The target, a bacterial response regulator: MASKILYIEDNPYAVQLVRDVMEIYGYELIEAYDGLTGVAVAARERPDLILMDINLPGIDGLEATSRLKASPELSYIPVIAVTANTSYGDRQRCIEAGCDGYVPKPVSIRDLMDTVRAFLVGIPSDTKTASPAPSSASASAFSAQK

The starting minibinder, 66 residues long: SKPKKERSDEEKIEQIEEYLIQLAELIDILAEMGDDGDNREIYAEILKRYYELKAELEEVKKKLEN

Co-folded model of the target and the binder:
Amino acid sequence: MASKILYIEDNPYAVQLVRDVMEIYGYELIEAYDGLTGVAVAARERPDLILMDINLPGIDGLEATSRLKASPELSYIPVIAVTANTSYGDRQRCIEAGCDGYVPKPVSIRDLMDTVRAFLVGIPSDTKTASPAPSSASASAFSAQK
Amino acid sequence: SKPKKERSDEEKIEQIEEYLIQLAELIDILAEMGDDGDNREIYAEILKRYYELKAELEEVKKKLEN
């Protein structure tokens, strides 16, 4: 069963990129295009991880994150902020809203997937006999690792 | 942070340029993953998209210069 990731983002190029990346890495992607819809989809689909663009129409990603973290049924879901602004103040605002991680824009695919994997991996890297972490260094086994 | 509204032509070009950089990274990742059958087909699709969009961007830039 592939991990289910919700991406909340209104930029169609960003959504298309992440859609392609998740297919390649073997994750199921669910999309939402604004903050309110994103919160509703999270409640319905119960994803394993949420990628939250901060600049969203309607309620912004920080407000959407605060709502998710205020819900006892959803607060356990890791929320990774995706934002163009890497200033100290913006990181602090993400922490205060309840973000569990942070990826700067423009998104590096390698950095994004390293972060996603870190929040999804429940098995230490030295467990060779279990579901091995999908090692990005294993270039020959990408889509088969799930 | 700034709410998303209508974007200028310069902002649209910047978005496309960022996406092209990201597609190039994806191409490199797919090349490193090697020759799995499914990856081969995805690789070809991403390459086609990259070059089509790159050509489109250059065309838009030429029109703005005139």
């Amino acid at each position: 069963m592939a991990s289910k990731i919700l991406y909340i983002e209104d930029n169609p190029y960003a959504v298309q990129l992440v859609r392609d990346v998740m297919e390649i890495y073997g994750y199921e992607l669910i999309e939402a295009y604004d903050g309110l819809t994103g919160v509703a989809v999270a409640a319905r689909e119960r994803p394993d991880l949420i990628l939250m663009d901060i600049n969203l129409p309607g309620i912004d990603g920080l407000e959407a994150t605060s709502r998710l973290k205020a819900s006892p049924e959803l607060s356990y879901i890791p929320v990774i902020a995706v934002t163009a602004n890497t200033s100290y103040g913006d990181r602090q605002r993400c922490i205060e809203a309840g973000c569990d991680g942070y990826v700067p824009k423009p998104v590096s695919i390698r950095d994004l997937m390293d972060t996603v994997r870190a929040f999804l991996v429940g098995i230490p890297s030295d467990t060779k006999t279990a579901s091995p972490a999908p090692s990005s260094a294993s270039a020959s086994a990408f889509s088969a690792q799930k | 942070s700034k709410p998303k509204k209508e974007r200028s032509d310069e902002e649209k070009i910047e978005q496309i340029e960022e996406y092209l950089i990201q597609l190039a990274e994806l191409i490199d990742i797919l090349a490193e993953m090697g020759d799995d059958g499914d990856n081969r087909e995805i690789y070809a699709e991403i390459l086609k998209r990259y070059y089509e969009l790159k050509a489109e961007l250059e065309e838009v830039k030429k029109k703005l210069e005139n």

The site includes a target helix presenting Y13, L17, D20, V21 and I24, and a neighboring stretch from K105 to R110. The binder starts with its first helix across both regions and its second against the target helix. All structures and outcomes here are computed, and judgments about binding describe predicted interface quality, untested by experiment. Each trial edits the best design so far, called the parent sequence.

## Trial 1: K2P/Y19A

What happens when a binder loop gains a proline and an interface tyrosine shrinks to alanine?

Result: K2P/Y19A is favored by the calculation and is carried forward. Binder Y19 lies against target Y13 and L17, which alanine only grazes. In exchange, binder L23 reaches L17, and binder E56 hydrogen-bonds to Y13. Removing the ring may let the helices settle closer, although K2P, which makes no lasting contact, could also contribute.

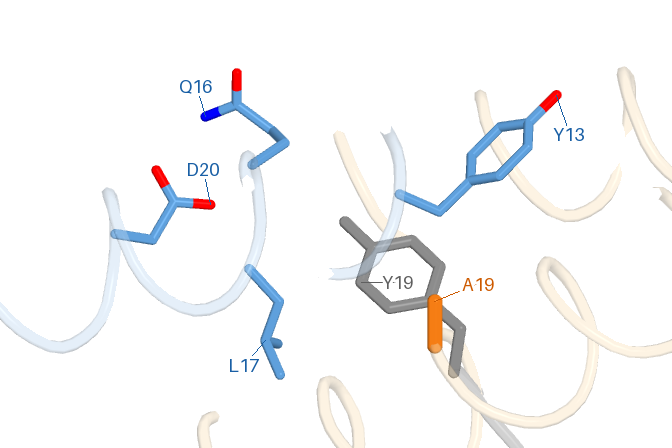
Y19A beside target Y13, Q16, L17 and D20, with the old side chain gray, the new one orange and target residues blue. These views use one predicted model apiece and draw its polar contacts as dashes; the discussion ignores those that don't recur across predictions.

## Trial 2: R7Y/R49S

Can tyrosine and serine replace two binder arginines?

Result: R7Y/R49S underperforms badly in silico. Binder Y7 gains hydrogen bonds to target D10. On the second helix, however, S49 gives up the arginine's packing against target Q16 and D20 and its salt bridge to D20, plausibly the greater loss.

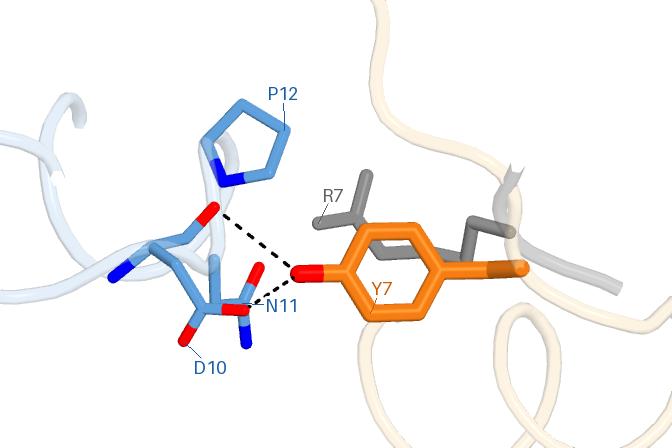
R7Y beside target D10, N11 and P12.

## Trial 3: E32L/I42L

How does leucine fare at one position on each binder helix?

Result: E32L/I42L is strongly disfavored by the calculation. In the parent sequence, E32 pairs with target R110 and I42 rests on target I24. Leucine cannot form that salt bridge, but the variant has no reliable placement to show which edit matters.

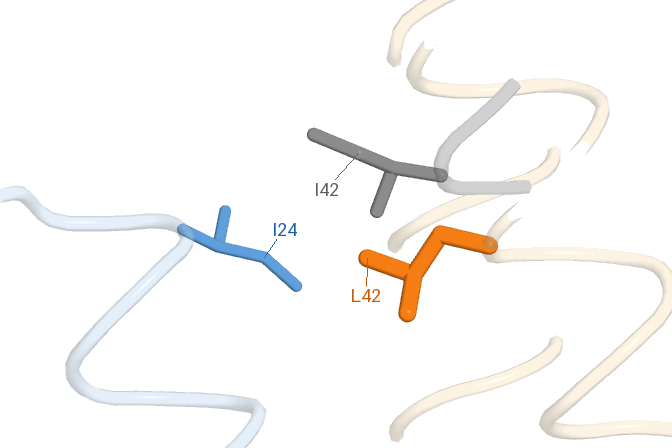
I42L beside target I24.

## Trial 4: I16L/Q22M

What follows when the first helix trades isoleucine for leucine and glutamine for methionine?

Result: I16L/Q22M performs about level in silico, and the parent sequence stays. Binder L16 keeps the contact with target Y13. M22 loses glutamine's hydrogen bond to the target V107 backbone but lies against L17, V107 and I109, so nonpolar packing may compensate.

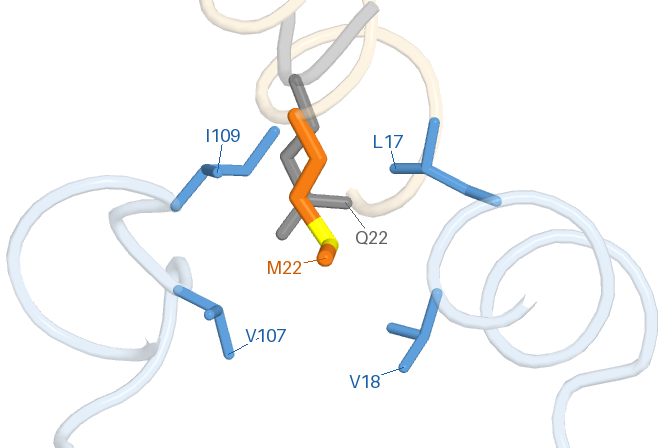
Q22M among target L17, V18, V107 and I109.

## Trial 5: R7K/Q22N

Do two conservative edits, one preserving a charge and one an amide, make a difference?

Result: R7K/Q22N is heavily disfavored by the calculation. Binder K7 gains a salt bridge to target D10. The shorter N22 still meets target L17 but misses the V107 backbone. Methionine also lacks that bond, so its loss alone is an unlikely explanation. An unpaired amide near nonpolar residues may be the cost.

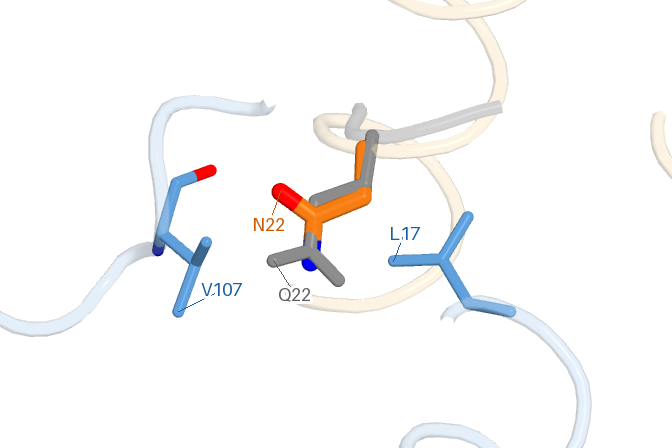
Q22N near target L17 and V107.

## Trial 6: Q15E/E25D

What comes of adding one acid to the first helix and shortening another?

Result: Q15E/E25D underperforms by a wide margin in silico. Binder E25 hydrogen-bonds to target S108 and the backbone of I109 and R110, and of these bonds aspartate keeps only the one to I109. Binder E15 also puts negative charge near target D10. Both lost reach and repulsion could contribute.

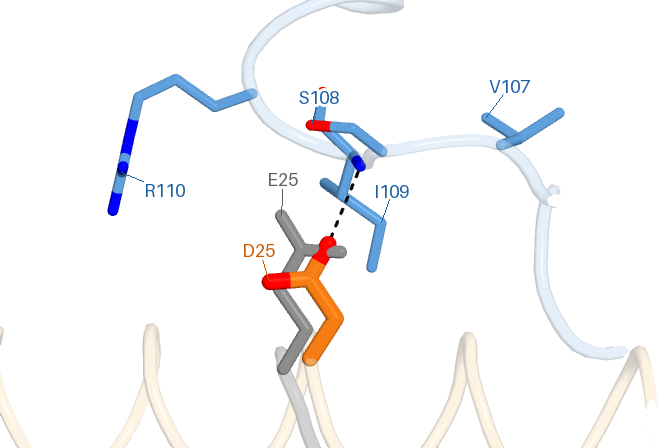
E25D beside target V107, S108, I109 and R110.

## Trial 7: D28P

How does the binder respond to proline at the edge of the interface?

Result: The calculation strongly disfavors D28P. Binder D28 only brushes target R110, yet the variant cannot be placed with confidence. Proline lacks the backbone amide hydrogen a helix uses, so it probably distorts the segment carrying binder E25, I29 and E32.

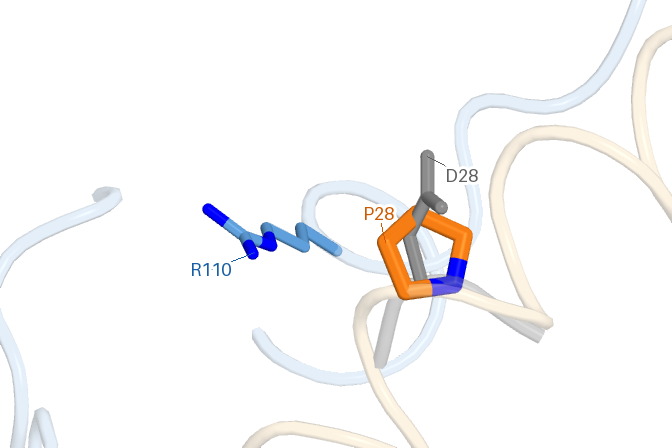
D28P near target R110.

## Trial 8: R49S

What does the serine edit from trial 2 do by itself?

Result: R49S alone greatly underperforms in silico. The contacts with target Q16 and D20 disappear again, including the salt bridge. This edit is thus enough for a large setback, suggesting that D20 needs a long, positively charged partner.

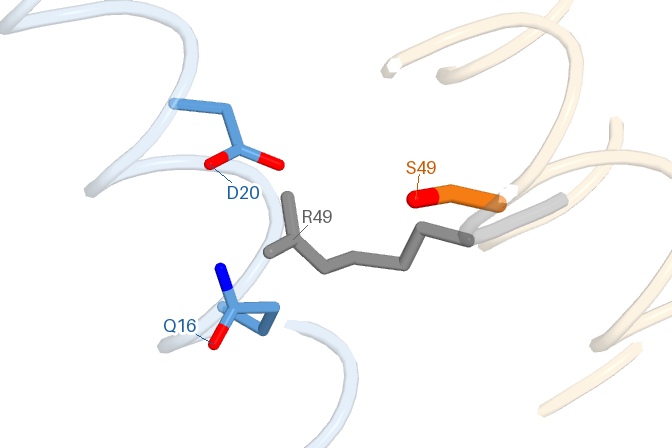
R49S opposite target Q16 and D20.

## Trial 9: Q22G

What if binder position 22 has no side chain at all?

Result: Q22G outperforms the parent sequence in silico and replaces it. Glycine gives up the bond to target V107 and scarcely meets L17 and I109, while binder A19 now rests on target Y13. The bond is evidently dispensable. Glycine may allow a closer fit without stranding a polar group as asparagine might.

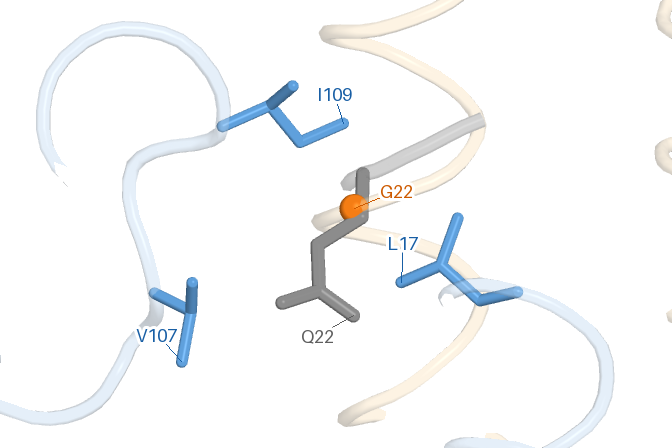
Q22G near target L17, V107 and I109.

## Trial 10: L53F

Does an aromatic ring suit this position on the second helix?

Result: L53F is disfavored by the calculation. Leucine contacts target Y13, whereas phenylalanine meets Q16 instead. Binder L26 also gains target L17 but loses I24 and I109, suggesting that the ring shifts packing across the interface.

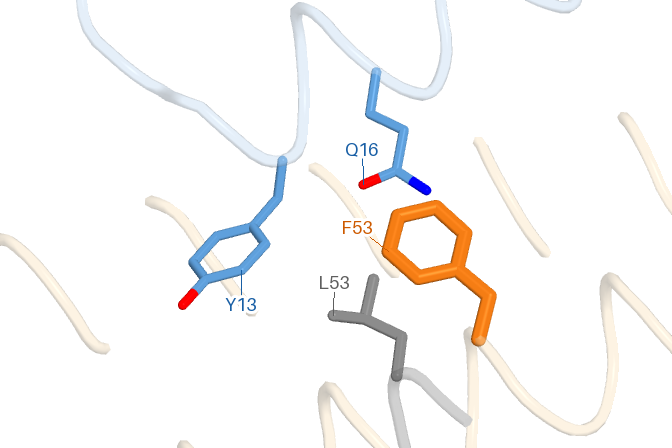
L53F beside target Y13 and Q16.

## Trial 11: E18Y/A19Y

How do adjacent tyrosines fare, one of them restoring the starting residue?

Result: E18Y/A19Y underperforms severely in silico. Binder position 18 exchanges a salt bridge with target K105 for contact with P106, and Y19 spreads over target Y13, Q16 and L17. The lost charge pair, renewed bulk at 19, or both may outweigh the added contact.

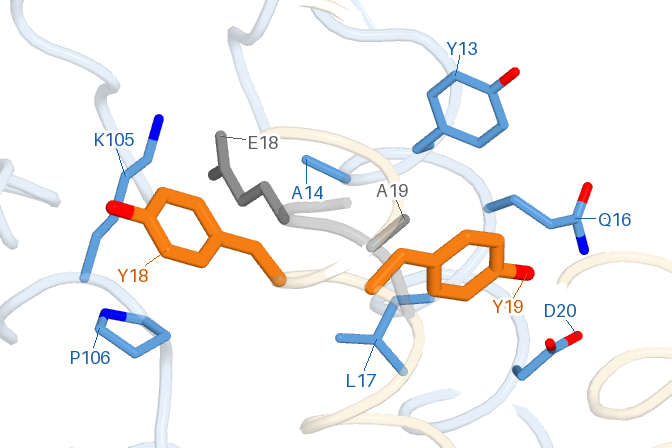
E18Y/A19Y with target residues including Y13, Q16, L17, K105 and P106.

## Trial 12: Q15S/L23N/I29W

What happens when serine, asparagine and tryptophan enter the first helix together?

Result: Q15S/L23N/I29W is sharply disfavored by the calculation. In the parent sequence, Q15 meets target N11, L23 covers target L17, and I29 sits against target I109 and R110. Polarity at 23 or bulk at 29 could spoil that fit, but no dependable complex emerges to separate the causes.

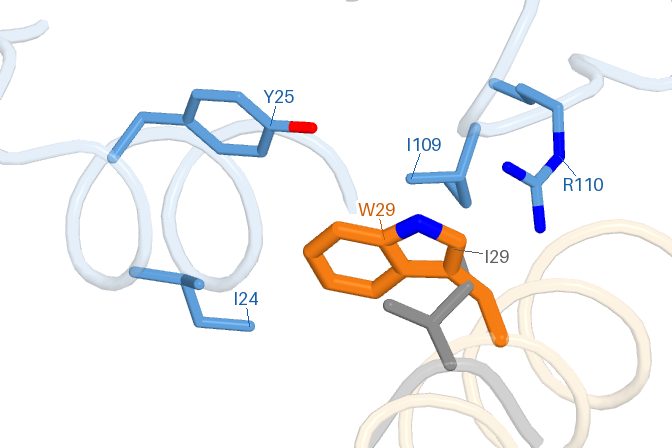
I29W among target I24, Y25, I109 and R110.

## Trial 13: A19I/E56V

Does target Y13 prefer branched, nonpolar neighbors from the binder?

Result: A19I/E56V underperforms greatly in silico, and its position on the target is uncertain. Both original residues touch Y13. Valine cannot reproduce the hydrogen bond from E56, and isoleucine may crowd the space alanine fits, though neither effect is isolated.

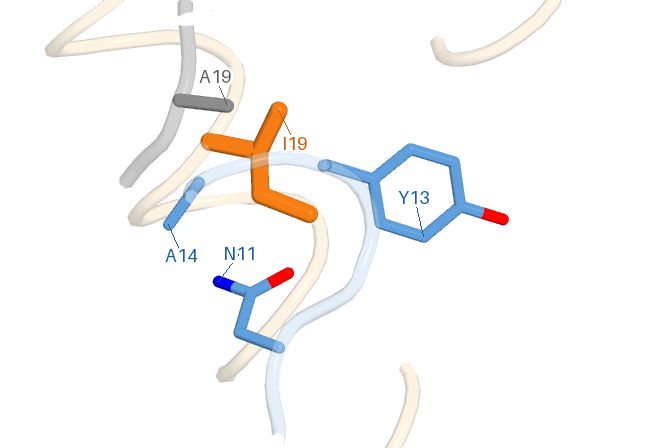
A19I laid onto the parent sequence's pose, near target N11, Y13 and A14.

## Trial 14: A19L

What does leucine do at position 19 with no accompanying edit?

Result: The calculation heavily disfavors A19L. Leucine reaches target A14 and L17 as well as Y13, but binder Q15 loses its packing against target N11, and binder I16 loses Y13. Bulk here seems to displace neighboring contacts, which fits the tyrosine and isoleucine outcomes too.

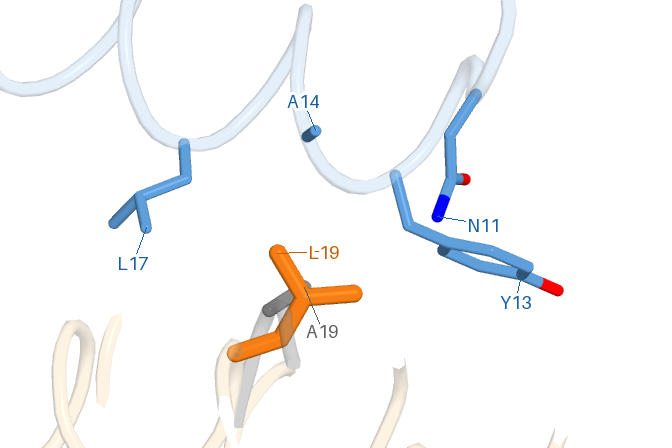
A19L beside target N11, Y13, A14 and L17.

## Trial 15: R7I/E18L/L26Y

What if two charged binder residues become nonpolar and a central leucine becomes tyrosine?

Result: R7I/E18L/L26Y underperforms by a large margin in silico. I7 lets go of target D10 and P12, and L18 trades the target K105 salt bridge for P106. Binder L26 spans target V21, I24 and I109, whereas tyrosine meets L17, D20 and V21. Losing that link between the two regions may hurt, though the other edits could share the blame.

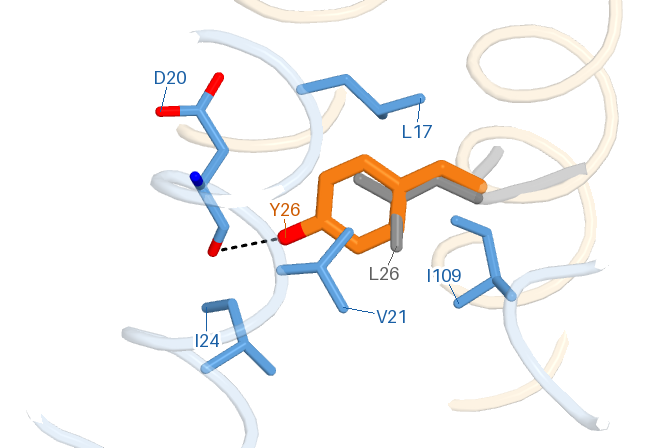
L26Y among target L17, D20, V21, I24 and I109.

## Trial 16: R7I/E11K/I42N

How does R7I fare alongside a charge reversal on the first helix and an asparagine on the second?

Result: R7I/E11K/I42N is favored by the calculation and is kept. Binder I7 again loses target D10 and P12, position 11 has no lasting contact before or after, and N42 meets target I24 as isoleucine does. These contacts do not explain the gain.

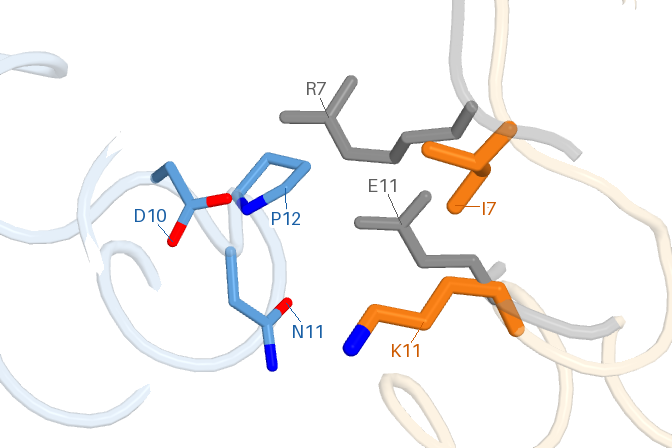
R7I/E11K near target D10, N11 and P12.

## What the target wants

The best design carries K2P/R7I/E11K/Y19A/Q22G/I42N, far outperforms the start in silico, and has a confidently predicted interface: SPPKKEISDEKKIEQIEEALIGLAELIDILAEMGDDGDNRENYAEILKRYYELKAELEEVKKKLEN

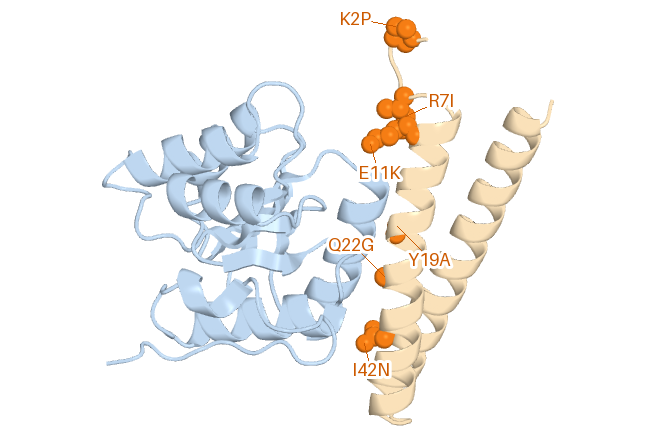
The final complex, with the target pale blue, the binder pale orange and side chains that differ from the start as orange spheres.

The predictions favor very small residues at binder positions 19 and 22, facing target Y13 and L17. Around them, the best design keeps medium-sized nonpolar side chains: I16 and L53 on target Y13, L23 on target L17, and L26, I29 and L30 over the patch formed by target V21, I24 and I109.

The predictions also favor long polar side chains around this core. The clearest case is binder R49, paired with target D20. Support is less direct, coming from combined edits, for binder glutamates at 25 (target S108 and the following backbone), 18 (target K105), 32 (target R110) and 56 (target Y13).

The calculation argues against bulk at binder position 19, proline at 28, serine at 49 and phenylalanine at 53. More tentatively, it argues against asparagine at 22 or 23, a shorter acid at 25, and large rings at 26 or 29. A side chain that touches more of this target can still give a poorer predicted fit.